Mutating a nanobody against a Rhizobium ACT domain protein

The target is an ACT domain-containing protein from Rhizobium ruizarguesonis, or possibly one domain of it: MVGVILKRQHGEYAIAQLPVLSPIPSWCDGDGFVSVSRGADELSVICLKNRVPARVTSEGDWACFKLEGPISPNESGSIHSIVGQVAENGIEVFVVSTFGGEYIFVRNRDAAASIDCLMAAGHHVT

The starting binder is a 125-residue nanobody: EVQLVESGGGLVQPGGSLRLSCAASGVTLPVIIAGWFRQAPGKGREFVATHFRVDGADRTNYADSVKGRFTISRDNAGNSVYLQMNSLRAEDTAVYYCLFVLDGPRPDEPLERYWGQGTQVTVSS

This is the structural model for those sequences.
Amino acid sequence: MVGVILKRQHGEYAIAQLPVLSPIPSWCDGDGFVSVSRGADELSVICLKNRVPARVTSEGDWACFKLEGPISPNESGSIHSIVGQVAENGIEVFVVSTFGGEYIFVRNRDAAASIDCLMAAGHHVT
Amino acid sequence: EVQLVESGGGLVQPGGSLRLSCAASGVTLPVIIAGWFRQAPGKGREFVATHFRVDGADRTNYADSVKGRFTISRDNAGNSVYLQMNSLRAEDTAVYYCLFVLDGPRPDEPLERYWGQGTQVTVSS
């Protein structure tokens, strides 16, 4: 199996919840990864934790890894395989997919264990 | 301009040894992964070994087919990578390519991958 490269993103992330009809908050924009999802029941925002106002319902301390693709660009890496390897070790994990790639989130307290299991599976974490 | 030059390939009998070297020039950013891939005729390029750093520690990774026979190493500056190949077999016959992966100049820039031109290893009686 060809391993992938995962690049740890700086900082700690939070998932914030806003009412579904809320305007996209200006406080979420800035450095790092930002994701805004409007579902049927909520507006959900992922961004650096320090930008989330204290009165906004949020769940932090997520570490973020950017999938940089296979070490060899002529091969593919499976995001499902990566998530499965982390989850098999009892680690809570979720993914946000974008046009340009995937971002993988684990609890900050689980970041070291996630790195260890990913490297044991043949991946490279930088 | 980053350039990688492999050397040390050649013809060797089964059970023999070779040591491959890859020297990089023009490297101005940190080399975060260095490694070796190989390509046999009519096949895709296959992973052999990597040497990389995580949290300040050096790590190595090997394809199952070479574990215990091949050893990857780097010099202290990280501008050269080596592959010691022992107990060579006919199925190790391939062109061997070195790979360097460099960090980008800023945190939001993608990693840069550089490949050598390859060195032929032939294991034949």
């Amino acid at each position: 199996m060809v391993g992938v490269i995962l690049k740890r993103q700086h900082g700690e992330y939070a998932i914030a919840q806003l009412p579904v009809l809320s305007p996209i908050p200006s406080w979420c924009d800035g450095d790092g990864f930002v994701s805004v999802s409007r579902g049927a029941d909520e507006l959900s925002v992922i961004c650096l934790k320090n930008r989330v106002p204290a009165r906004v319902t949020s769940e932090g301390d997520w570490a973020c890894f950017k999938l940089e693709g296979p070490i060899s660009p002529n091969e593919s890496g499976s995001i499902h395989s990566i998530v499965g390897q982390v989850a098999e070790n009892g680690i809570e994990v979720f993914v946000v997919s974008t046009f340009g790639g995937e971002y993988i989130f684990v609890r900050n307290r689980d970041a070291a264990a996630s790195i260890d299991c990913l490297m044991a599976a043949g991946h490279h974490v930088t | 301009e980053v350039q990688l030059v492999e050397s040390g390939g050649g013809l060797v009998q089964p059970g023999g040894s070779l040591r491959l070297s890859c020297a990089a020039s023009g490297v101005t950013l940190p080399v975060i992964i260095a490694g070796w891939f190989r390509q046999a005729p009519g096949k895709g390029r296959e992973f052999v070994a990597t040497h990389f750093r995580v949290d300040g520690a050096d790590r190595t990774n090997y394809a199952d087919s070479v574990k215990g026979r091949f050893t990857i190493s780097r010099d202290n500056a990280g501008n050269s990578v080596y592959l010691q190949m022992n107990s060579l077999r006919a199925e190790d016959t391939a062109v061997y390519y070195c790979l360097f992966v460099l960090d980008g100049p800023r945190p939001d820039e993608p990693l840069e991958r550089y490949w050598g031109q390859g060195t032929q290893v032939t294991v034949s009686s």

The site spans the target's strand residues I5, K7, E68, H124 and T126, the loop from P70 to P73, and M119 on a helix. The nanobody meets it with all three CDR loops and part of its framework. Numbering is sequential along each chain and follows no antibody scheme. None of these binders has been made or tested, and all structures and outcomes are computed. Each step mutates the working design, the best so far.

The I32H variant is set against the starting design, and its predicted binding is indistinguishable. In CDR1, isoleucine rests against target T126. Histidine keeps that contact and adds a hydrogen bond, but binder V54, N61 and L111 lose contacts while L111 gains another. The changes may cancel, and isoleucine stays.

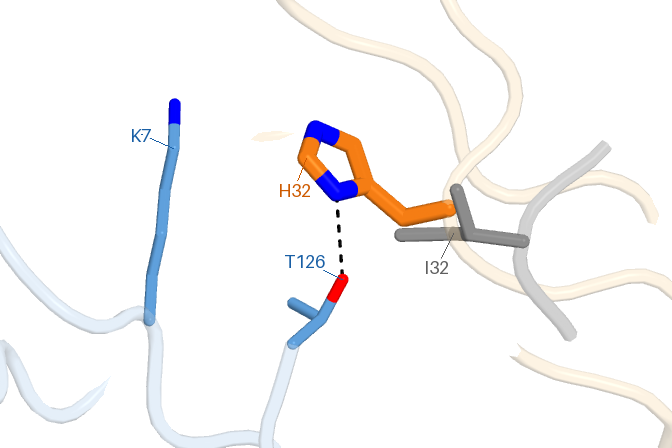
I32H with target K7 and T126, showing the old side chain in gray, the new one in orange and target residues in blue. Throughout, dashed lines are the polar contacts of just the one model drawn; the description keeps to bonds found in a majority of the models.

The predicted outcome of R53Y is no real change in binding. This CDR2 arginine only grazes target V125, and tyrosine merely brushes V125 and T126. With so little contact, exchanging a charge for a ring seems to matter little. Arginine is retained.

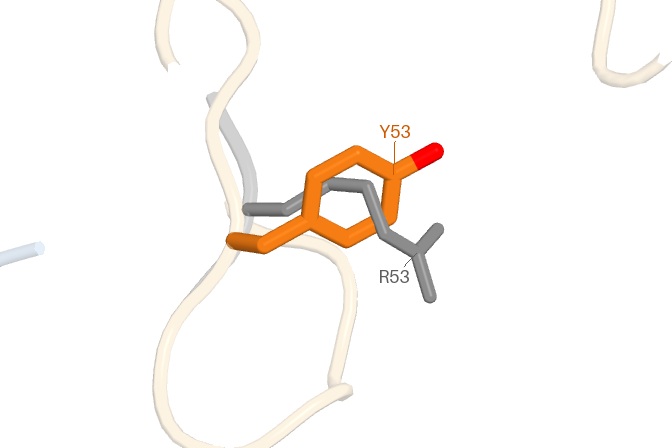
R53Y, with no target residue near enough to draw.

Modelled binding after R113H is weaker. This CDR3 arginine hydrogen-bonds to the target backbone at E68, P70 and I71 and lies against P73. Histidine keeps only the I71 bond and the P73 contact, and binder W115 loses touch with target S72. Arginine's reach and multiple donors probably suit this run of backbone carbonyls better, and it remains.

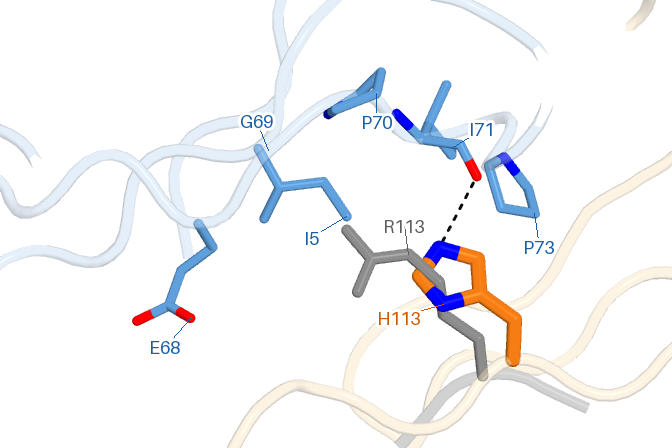
R113H with target E68, P70, I71 and P73.

With P107S, the binder is expected to bind about as strongly as the working design. The backbone of this CDR3 proline hydrogen-bonds to target K7, whereas serine hardly reaches K7. That bond appears dispensable, but serine offers no advantage and is not kept.

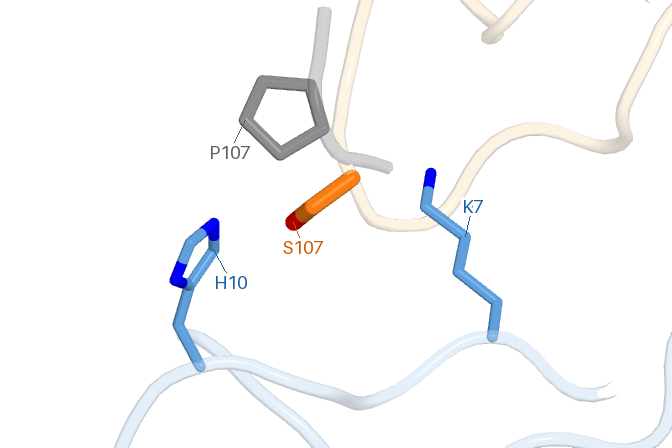
P107S with target K7 and H10.

When E109D is introduced, predicted binding improves. Glutamate at this CDR3 position only skims target K7, while the shorter aspartate hydrogen-bonds to it through its own backbone. Binder D108 also gains contact with target Q9, and R45 bonds to target N74. Binder N61 switches its bond from target G122 to H124, while L111 loses target I5 and R113 loses its bond to I71. Since the charge is unchanged, a reseating of the loop is the likelier explanation. E109D enters the working design.

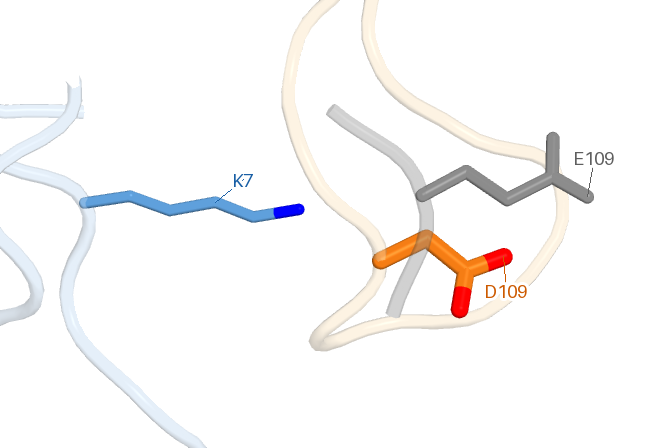
E109D with target K7.

Set against this working design, the P107E variant is inferior in predicted binding. Proline now leans on target H10. Glutamate does too, and adds a backbone hydrogen bond to target K7, but the new contacts of binder R45, N61 and D108 disappear. Serine was tolerated earlier, so proline is not always required; glutamate may sit poorly beside the acidic D108 and D109. Proline stays.

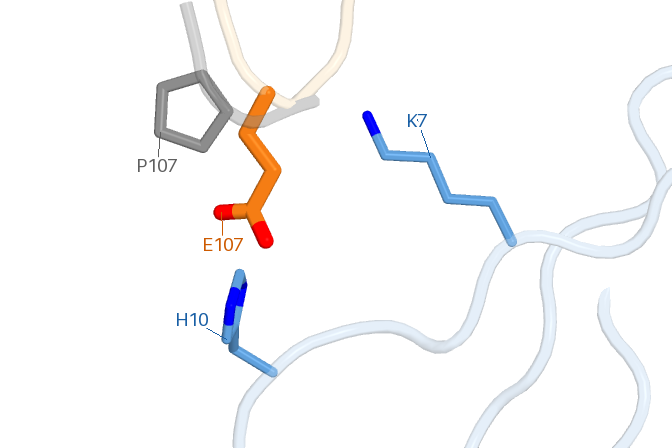
P107E with target K7 and H10, the old binder overlaid on the new pose.

The computed outcome of I32V is a gain in binding. Valine touches target T126 just as isoleucine does, while binder V54 gains target I115 and binder N61 loses its bond to H124. A smaller branched side chain may let CDR1 settle more comfortably, though the contacts give no clear reason. I32V is carried forward.

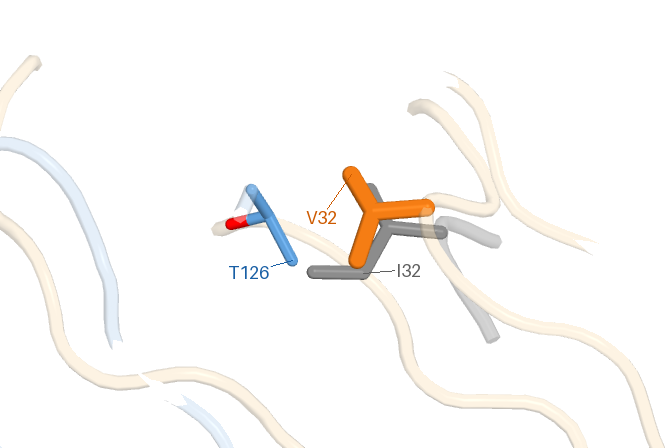
I32V with target T126.

Binding after D108T is predicted to be weaker. In CDR3, aspartate nestles against target Q9 and H10 and hydrogen-bonds to the H10 backbone. Threonine holds no lasting contact, and binder D109 loses its bond to target K7. The carboxylate likely anchors this stretch of loop, so aspartate is retained.

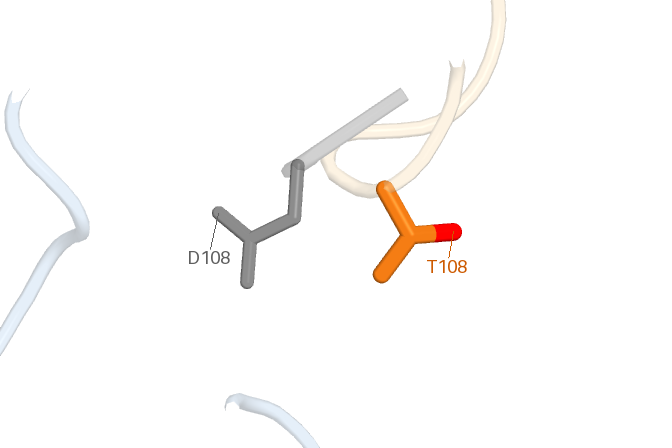
D108T, with the old binder overlaid on the new pose and no target residue near enough to draw.

The F52Y binder is modelled to bind about as well as the working design. Either ring at this CDR2 position lies against target M119 and H124, and the added hydroxyl finds no partner on the target. Binder N61 regains its bond to H124 while V54 loses target I115. The mutation is not adopted.

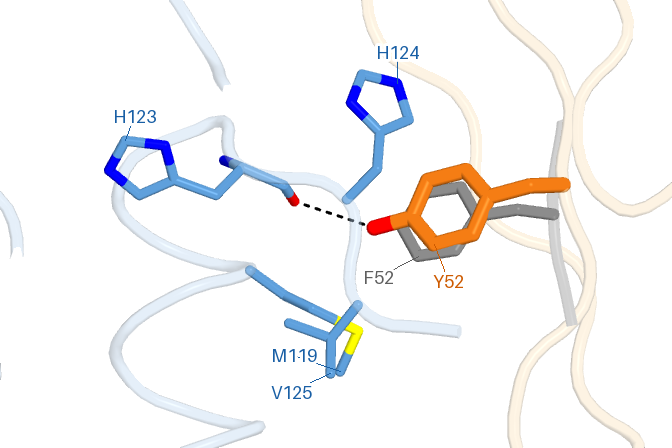
F52Y with target M119, H123, H124 and V125.

When V101G is introduced, predicted binding is greatly weakened. This CDR3 valine makes only light contact with target I5, and glycine makes no steady contact at all. Binder L111 shifts from target E68 to I5. So large a loss suggests that valine also supports the loop's shape, which flexible glycine would do poorly. Valine stays.

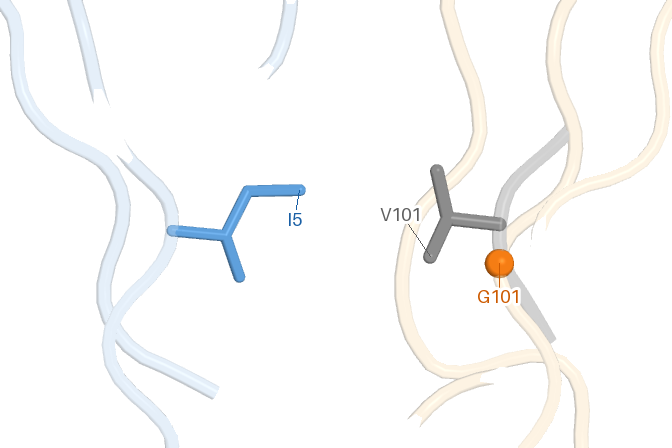
V101G with target I5.

The V101S variant, compared with the same working design, is inferior in computed binding. Serine grazes target I5 much as valine does, so contacts alone do not explain the loss. It is milder than with glycine, consistent with a position that benefits from a side chain and prefers a branched, nonpolar one. Valine again remains.

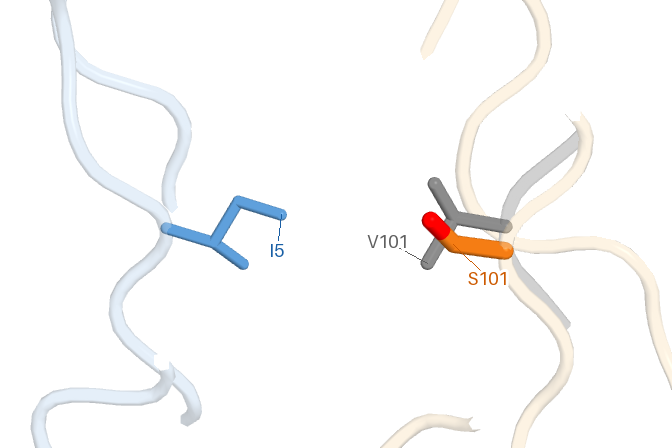
V101S with target I5.

The expected outcome of L99Y is no real change in binding. Leucine, at the base of CDR3, presses against target I71. Tyrosine keeps that contact and adds a hydrogen bond to the I71 backbone, which may only repay the cost of taking its hydroxyl out of water. Leucine is kept.

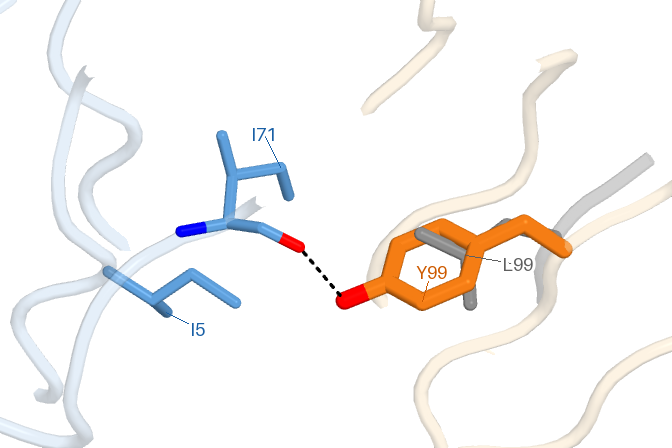
L99Y with target I5 and I71.

Predicted binding after F52L is stronger. Leucine keeps phenylalanine's contact with target M119 but gives up H124, and binder V54 moves from target I115 and M119 to T126. Since tyrosine was neutral, an aromatic ring seems tolerable here, while a smaller nonpolar group may let CDR2 fit better. F52L joins the working design.

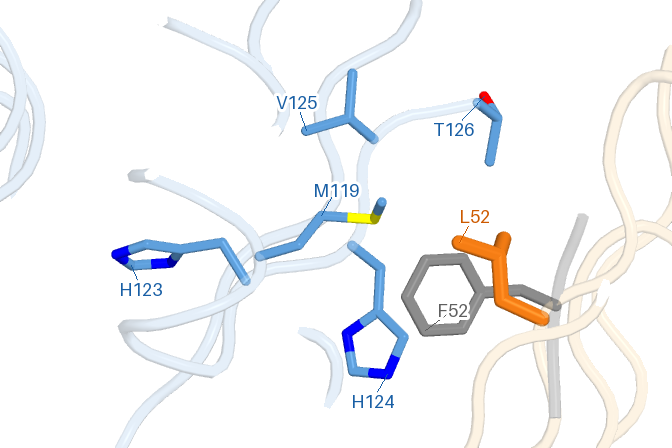
F52L with target M119, H124 and T126.

With D108G, the binder is predicted to bind far more weakly. Aspartate's hold on target Q9 and H10 gives way to glancing contact with K7 and Q9. New contacts from binder F47 to target V2 and from binder L111 to target I5 do not compensate. As with threonine, the anchor appears lost, and glycine may loosen the loop further. Aspartate stays.

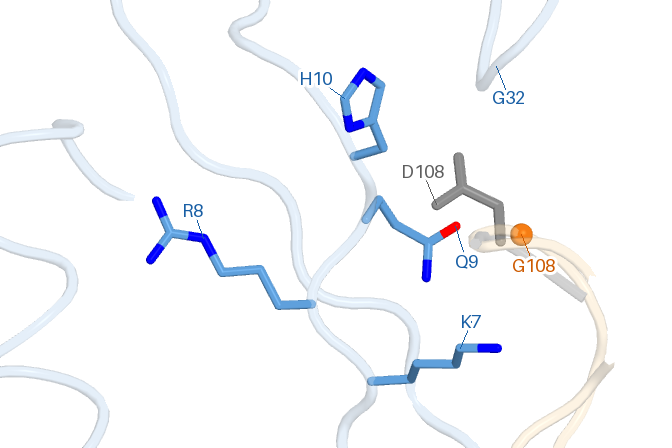
D108G with target K7, R8, Q9 and H10.

When D109M is introduced, modelled binding falls sharply. Methionine preserves the backbone hydrogen bond to target K7, but neighbouring binder D108 loses its Q9 contact and its bond to H10. Aspartate has now outperformed both glutamate and methionine, suggesting that a short acidic side chain helps position its neighbour. It is retained.

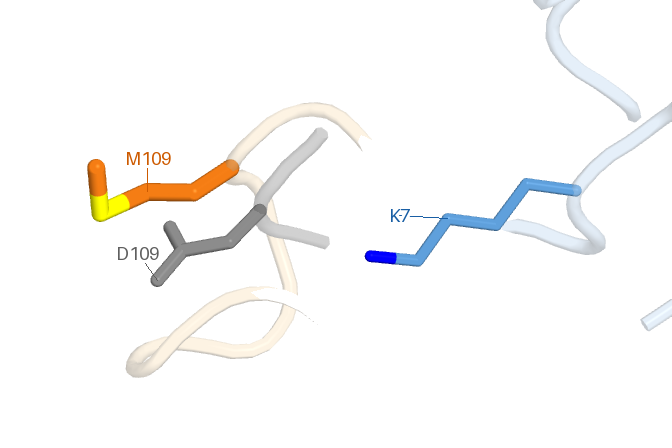
D109M with target K7.

The R59K variant is indistinguishable from the working design in predicted binding. This CDR2 arginine lies along target M119 and hydrogen-bonds to its backbone. Lysine keeps the contact without the bond, while binder R113 gains a bond to the backbone of target G69. A long basic side chain of either kind seems adequate, and arginine stays.

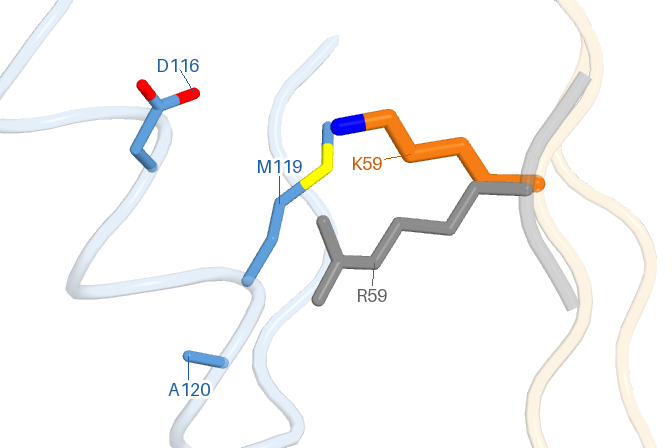
R59K with target D116, M119 and A120.

The best design carries I32V, F52L and E109D. Its interface is modelled with confidence, and it is predicted to bind far better than the starting design: EVQLVESGGGLVQPGGSLRLSCAASGVTLPVVIAGWFRQAPGKGREFVATHLRVDGADRTNYADSVKGRFTISRDNAGNSVYLQMNSLRAEDTAVYYCLFVLDGPRPDDPLERYWGQGTQVTVSS

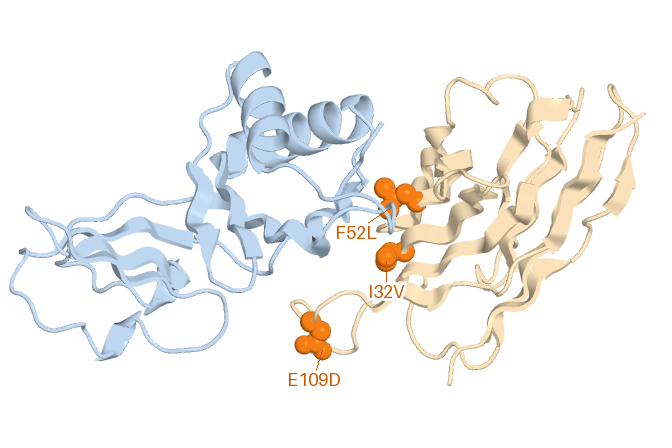
The final complex, with the target pale blue, the binder pale orange and side chains that differ from the start as orange spheres.

Against this target, the predictions favor a well-supported CDR3: short aspartates at binder positions 108 and 109 beside target K7, Q9 and H10, valine at 101 near target I5, and arginine at 113 reaching the backbone of target E68 and P70. They also favor modest nonpolar side chains in the other loops, with valine at 32 against target T126 and leucine at 52 against target M119. Binder I33, F37 and T50, and the salt bridge from binder D103 to target K7, appear in both the starting and final interfaces, though none was varied. Binder positions 53, 59 and 99 tolerate the substitutions tried.

The predictions argue against glycine or serine at 101, glutamate at 107, threonine or glycine at 108, longer side chains at 109 and histidine at 113. They also caution against chasing hydrogen bonds alone, since those added at 32, 99 and 107 bring no predicted gain, while each favored mutation makes a side chain smaller.